Substitutions in a nanobody designed against L-ornithine N(alpha)-acyltransferase

Target, from Roseobacteraceae: MLAVAPSFALRYARGADDLAAVQRLRYEVFAAELGAAGPGVCHVAQREADAFDPHASHLMLEDIAGERPHLAGVYRIMDRAQASAAGGFSSAAEFDLGPLIDSGRPLLELGRSCLRPAYRGGRAMHVLWAGLAAHIRTTGAEVLFGAASFAGTDPDALSAPLQMLMADHLAPVDLRTRAWGAGAVRVTPAGPGDRKAAMRATPPLIKAYLRIGGVVGQDAYVDRHFGTTDVCMILDVTTLPPQVAAQYGRRGDLGR

Starting nanobody (VHH): QVQLQESGGGLVQAGGSLRLSCATSTHINSDYTMAWFRQAPGKEREFVAVLLVLFGMTDYANSVKNRFTISRDNAKNTVYLQMNSLKPEDTAVYYCAALDLAKQTLESLTFDNWGQGTQVTVSS

The site centred on the target's helical residues from Arg123 to Arg137, together with its N-terminus, strand residues Leu10 to Tyr12, and hydrophobic residues including Ile212 and Leu235. The binder met it mainly through CDR2 and CDR3. Numbering is sequential along each chain, not by an antibody scheme. All structures and binding changes were computed, and none was measured.

1. Introducing serine 30 to glycine (CDR1) and glutamine 104 to serine (CDR3) was predicted to improve binding. Gly30 kept the serine's marginal contact with target Arg137 and also grazed Leu240. Ser104 brushed target Thr138, whereas the glutamine had held no steady contact. Binder Leu109 gained a backbone hydrogen bond with target Leu2. Smaller residues may have let the loops settle, but neither substitution was tested alone. This candidate became the parent sequence.

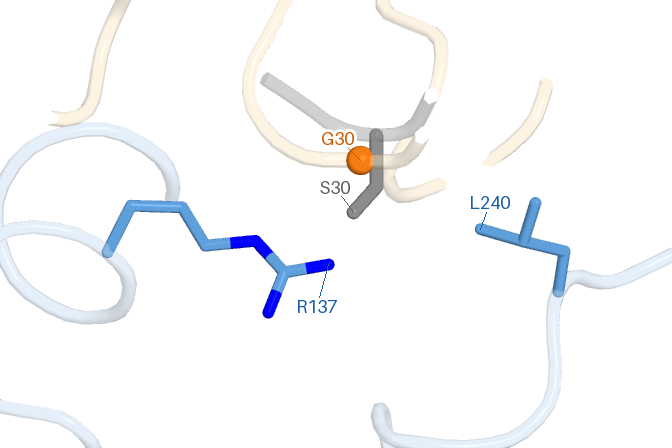
Serine 30 to glycine near target Arg137 and Leu240, with the old side chain gray, the new one orange and target residues blue. Each close-up shows one of several predicted models, with close polar atoms joined by dashes; some don't hold up in repeat predictions, and the text doesn't count them.

2. When leucine 54 to phenylalanine (CDR2) and leucine 99 to arginine (CDR3) were modelled, the complex was greatly destabilized. Phe54 retained target Ala133 and Ile136 but exchanged Arg137 and Val237 for Leu240 and Tyr248. Arg99 lost the leucine's faint contact with target Met1. The binder shifted, pulling its Phe37, Phe47 and Val50 off target Ala3 and Val4, perhaps to accommodate the larger ring. Both substitutions were discarded.

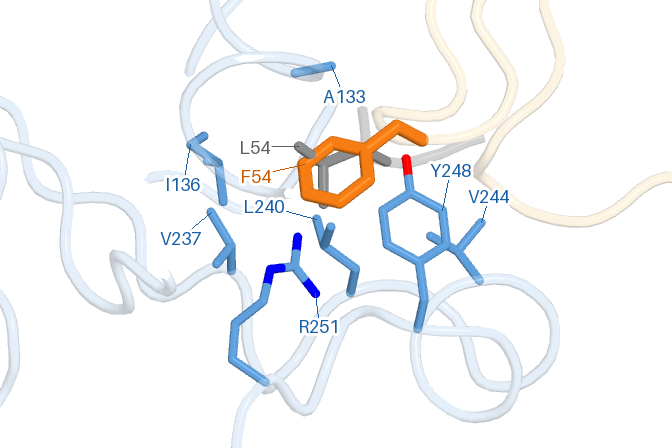
Leucine 54 to phenylalanine, with target Ala133, Ile136, Leu240 and Tyr248.

3. Once phenylalanine 55 to tryptophan (CDR2), leucine 99 to isoleucine and leucine 109 to phenylalanine (both CDR3) were made, the binder was expected to grip far more loosely than the parent sequence. Trp55 kept the hydrophobic contacts with target Trp129, Leu132, Ala133, Ile136, Leu144, Ile212 and Leu235, adding Val237 and a hydrogen bond to the Trp129 backbone. However, Phe109 lay against target Ala130 and Ala134, without the leucine's backbone bonds to Met1 and Leu2. Ile99 made no steady contact, and binder Phe47 left target Arg123. The gains at position 55 did not rescue the combination, which was dropped.

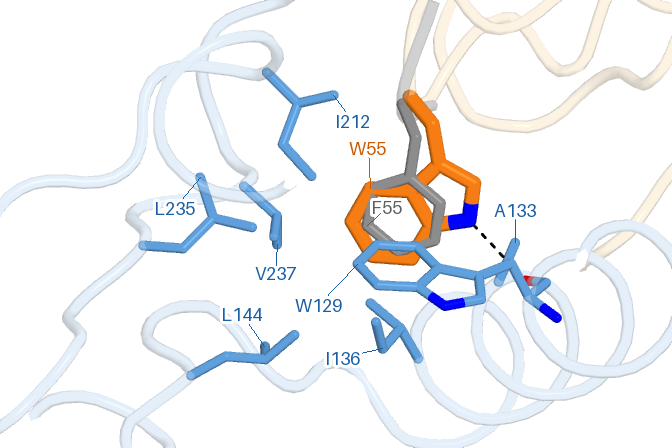
Phenylalanine 55 to tryptophan among target Trp129, Ile136, Leu144, Ile212 and Leu235.

4. There was reason to expect that leucine 101 to tryptophan (CDR3) would make binding much weaker. The leucine had rested on target Ala133, Ala134 and Arg137, and with tryptophan the binder could not be placed reliably. Alanines leave a shallow helical surface that suits close packing, and the indole was probably too large for this gap. Leu101 was retained.

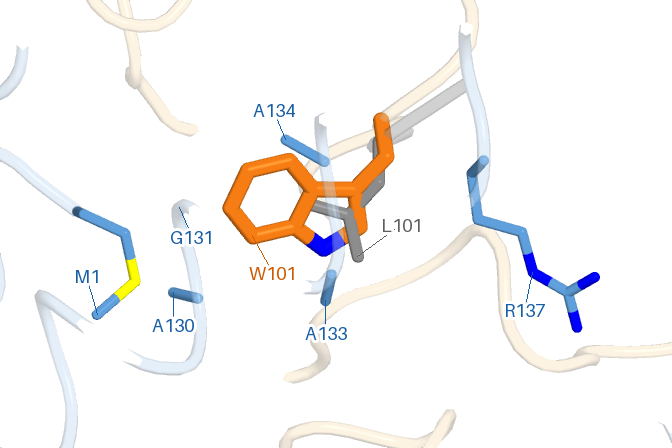
Leucine 101 to tryptophan, laid onto the parent's pose near target Ala133, Ala134 and Arg137.

5. The candidate with glycine 30 to serine (CDR1), leucine 54 to arginine and methionine 57 to arginine (both CDR2) was predicted to bind far less avidly than the parent sequence. No dependable binding arrangement emerged. Leu54 had covered target Ala133, Ile136, Arg137 and Val237, and Met57 had covered target His126, Trp129 and Tyr248. Positive charge on this largely nonpolar face, close to target Arg137, seemed a likelier cause than restoring the peripheral Ser30. None was kept.

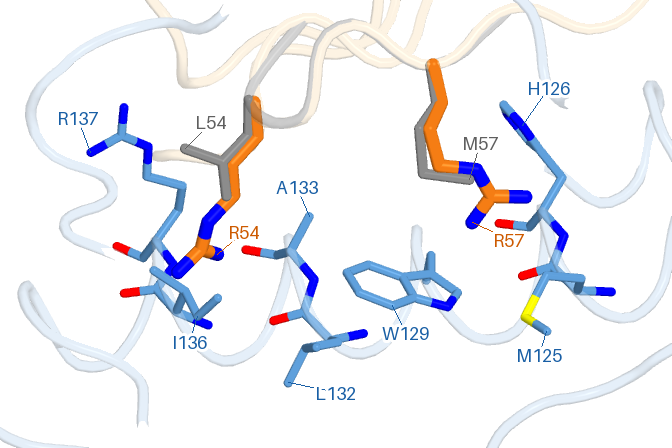
Leucine 54 to arginine and methionine 57 to arginine, laid onto the parent's pose near target His126, Trp129, Ile136 and Arg137.

6. Introducing aspartate 31 to methionine (CDR1), valine 50 to phenylalanine (CDR2) and threonine 110 to isoleucine (CDR3) was predicted to weaken binding sharply. The binder's position became uncertain. In the parent, Asp31 had formed a salt bridge with target Arg137, Val50 had sat against target Val4 and His126, and Thr110 had only skimmed target Met1. Crowding at position 50 was plausible but was not isolated. The parent sequence stood.

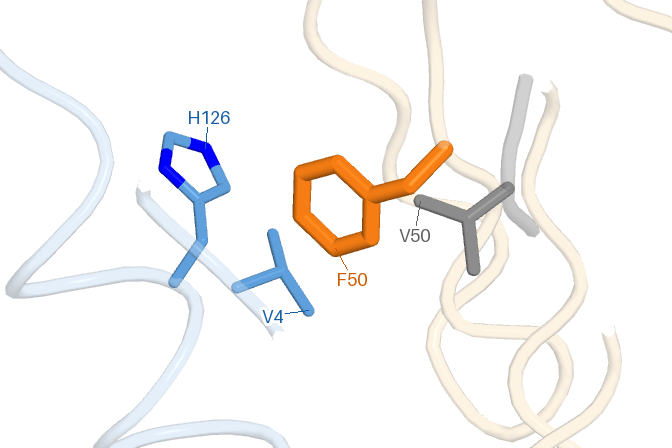
Valine 50 to phenylalanine beside target Val4 and His126.

7. When asparagine 29 to glycine (CDR1) and glycine 56 to tyrosine (CDR2) were modelled, the stability of the complex was essentially unaffected. Position 29 grazed target Leu240 either way. Tyr56 replaced a backbone hydrogen bond to target Val244 with packing against Pro241 and Val244, possibly an even exchange at a rim with room for a ring. Neither substitution was carried forward.

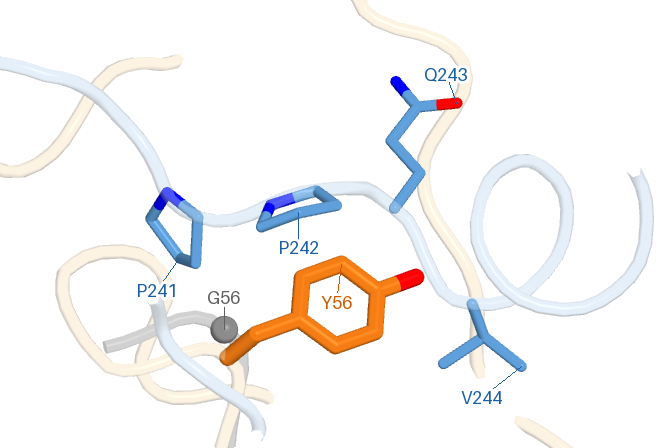
Glycine 56 to tyrosine near target Pro241 and Val244.

8. Once leucine 109 to phenylalanine was made alone, the binder was expected to grip more loosely than the parent sequence. Phe109 contacted target Ala130, giving up the leucine's packing on Met1 and backbone bonds with Met1 and Leu2. The salt bridge from binder Asp59 to target Arg123 also lapsed into simple packing. The ring apparently disturbed the pairing of CDR3 with the target's N-terminus. The loss was smaller than in candidate 3, suggesting that the other substitutions there had added to it. Leu109 stayed.

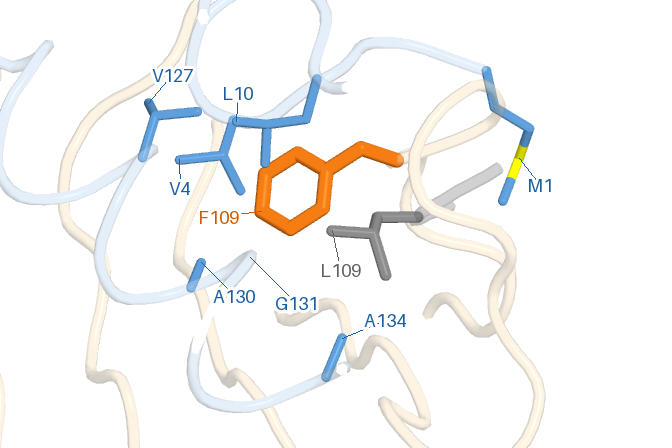
Leucine 109 to phenylalanine, with target Met1, Ala130 and Ala134.

9. There was reason to expect that methionine 57 to tyrosine, aspartate 59 to tyrosine (both CDR2) and phenylalanine 111 to leucine (CDR3) would make binding much weaker. Tyr57 kept target His126 but lost Trp129 and Tyr248. Tyr59 packed against target Gly122 and Arg123 and bonded to the latter's backbone, but could not reproduce the salt bridge. Leu111 moved from target Val4 to Ala3. Binder Phe47 and Tyr60 also lost hold of target Arg123, so disruption around that arginine may have contributed. The candidate was set aside.

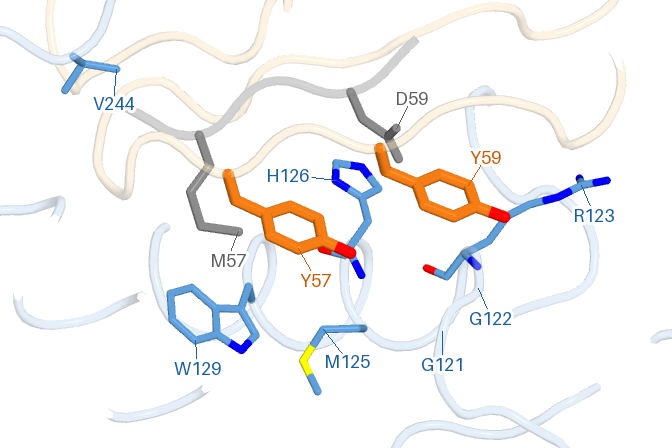
Methionine 57 to tyrosine and aspartate 59 to tyrosine near target Arg123, His126 and Trp129.

10. The candidate with leucine 54 to valine and aspartate 59 to glutamate was predicted to bind far less avidly than the parent sequence. The shorter Val54 only skimmed target Ala133 and Leu240. Glu59 stayed against target His126 but, despite keeping the charge, lost the bridge to Arg123. As in candidate 2, the binder shifted away from target Ala3 and Val4. Side-chain length appeared to matter at one or both positions, and neither substitution was kept.

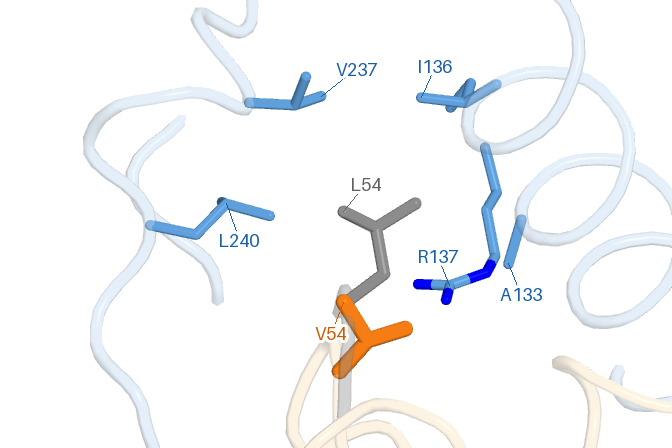
Leucine 54 to valine near target Ala133, Ile136 and Leu240.

11. Introducing threonine 33 to isoleucine (CDR1) was predicted to improve binding. The threonine had lightly touched target Met1, and the isoleucine just reached Ala130, while binder Leu52 lost contact with target Ala133. These contacts did not explain the gain, although removing a hydroxyl near a nonpolar surface may have helped. This candidate became the parent sequence.

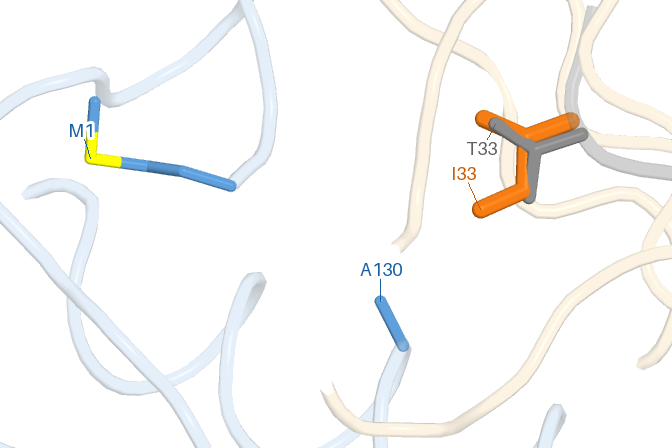
Threonine 33 to isoleucine near target Met1 and Ala130.

12. When isoleucine 33 to valine was modelled, the complex was about as stable as the parent's. Val33 lost the light contact with target Ala130 and made no steady replacement. Because valine resembles threonine in shape but lacks its hydroxyl, nonpolar character seemed to matter more here than reach. Ile33 was retained.

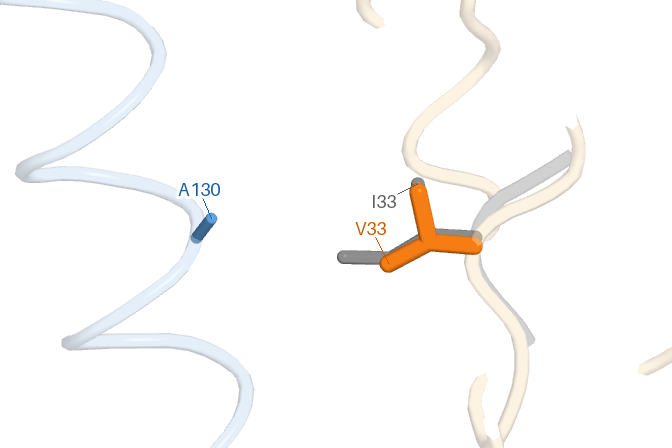
Isoleucine 33 to valine near target Ala130.

13. Once glycine 30 to tryptophan, valine 50 to glutamine and leucine 99 to threonine were made, the binder was expected to grip far more loosely than the parent sequence. Trp30 packed on target Ile136, Arg137 and Leu240, in place of the glycine's backbone bond to Arg137. The polar Gln50 met target Val4 and His126 only weakly, and Thr99 had no steady partner. The binder shifted, and its Leu54 and Phe55 both left target Ile136, possibly displaced by the tryptophan. All were discarded.

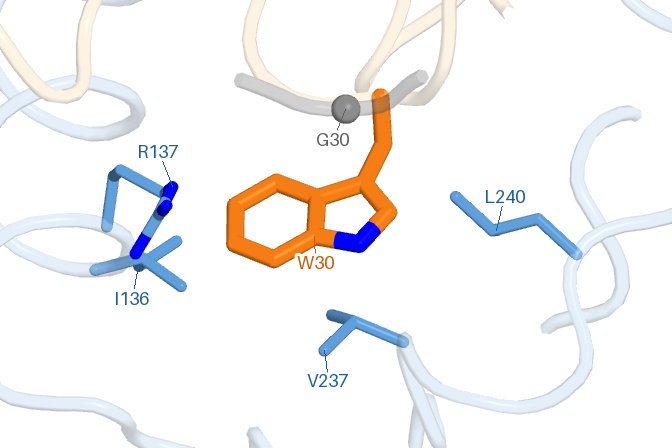
Glycine 30 to tryptophan beside target Ile136, Arg137 and Leu240.

14. There was reason to expect that leucine 106 to isoleucine and leucine 109 to valine (both CDR3) would make binding much weaker. No reliable complex was obtained. Leu106 had nestled among target Leu10, Arg11, Tyr12, Leu59 and Gly131, while Leu109 had packed on target Leu2 and Ala130. Both replacements branch next to the backbone, which may have altered the loop's fit, but their effects could not be separated. The parent sequence stood.

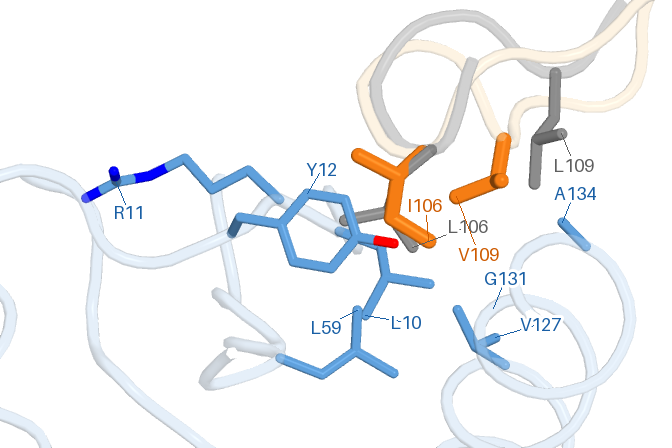
Leucine 106 to isoleucine and leucine 109 to valine, with target Leu10, Tyr12, Leu59 and Gly131.

15. The candidate with aspartate 31 to tyrosine (CDR1), leucine 106 to valine and serine 108 to asparagine (both CDR3) was predicted to bind more avidly than the parent sequence. Tyr31 replaced the salt bridge to target Arg137 with packing, as aromatic rings often do beside arginine, while binder Gly30 lost its backbone bond to that residue. Val106 kept all the leucine's partners, and position 108 remained without steady contact. No single substitution could be credited, but all were carried forward. The tolerance of Val106 suggested that branching there had not alone caused the loss in candidate 14.

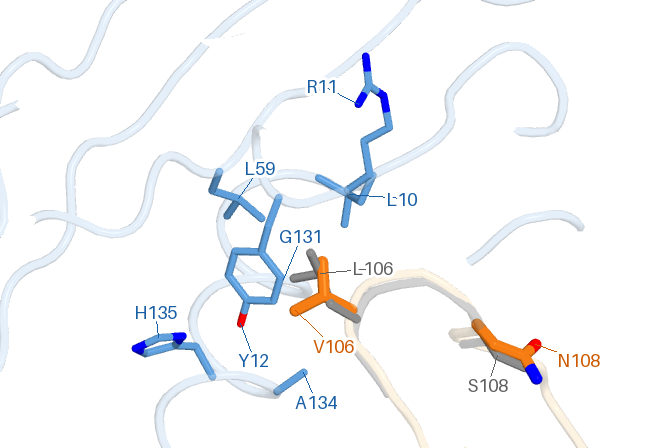
Leucine 106 to valine and serine 108 to asparagine, with target Leu10, Arg11, Tyr12, Leu59 and Gly131.

Candidate 15 was the best overall, with a confidently modelled interface and far better predicted binding than the starting design. It carried Gly30, Tyr31, Ile33, Ser104, Val106 and Asn108.

Final sequence: QVQLQESGGGLVQAGGSLRLSCATSTHINGYYIMAWFRQAPGKEREFVAVLLVLFGMTDYANSVKNRFTISRDNAKNTVYLQMNSLKPEDTAVYYCAALDLAKSTVENLTFDNWGQGTQVTVSS

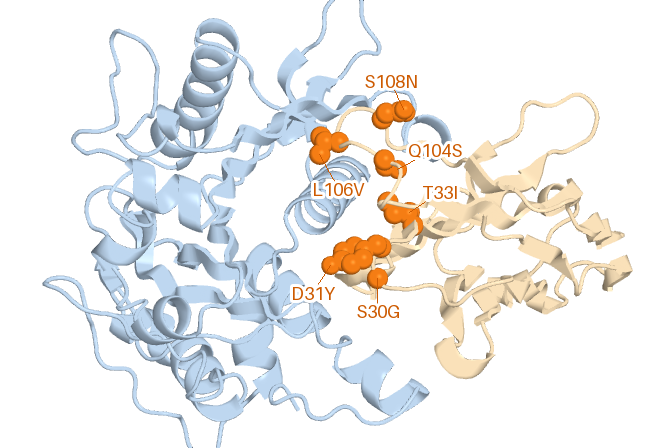
The final complex, with the target pale blue, the binder pale orange and side chains differing from the start shown as orange spheres.

The predictions favored a close-fitting hydrophobic face against the target's Trp129 to Arg137 helix. Binder Phe55 occupied the hydrophobic patch extending to target Ile212 and Leu235, supported by medium-sized nonpolar side chains at Leu52, Leu54, Met57 and Leu101. Binder Phe37, Phe47, Val50, Leu109 and Phe111 held the target's N-terminus, and an aliphatic residue at binder position 106 met target Leu10 to Tyr12. The preferred designs also had a short acid, Asp59, opposite target Arg123, a small residue at binder position 30 and isoleucine or valine at 33. The salt bridge to target Arg137 appeared dispensable when binder Tyr31 packed there instead. The clearest things to avoid were aromatic enlargements of binder Leu101 and Leu109, each unfavorable alone. Changes in size or polarity at binder positions 50, 54, 57 and 59 were also disfavored, although these were tested only in combinations.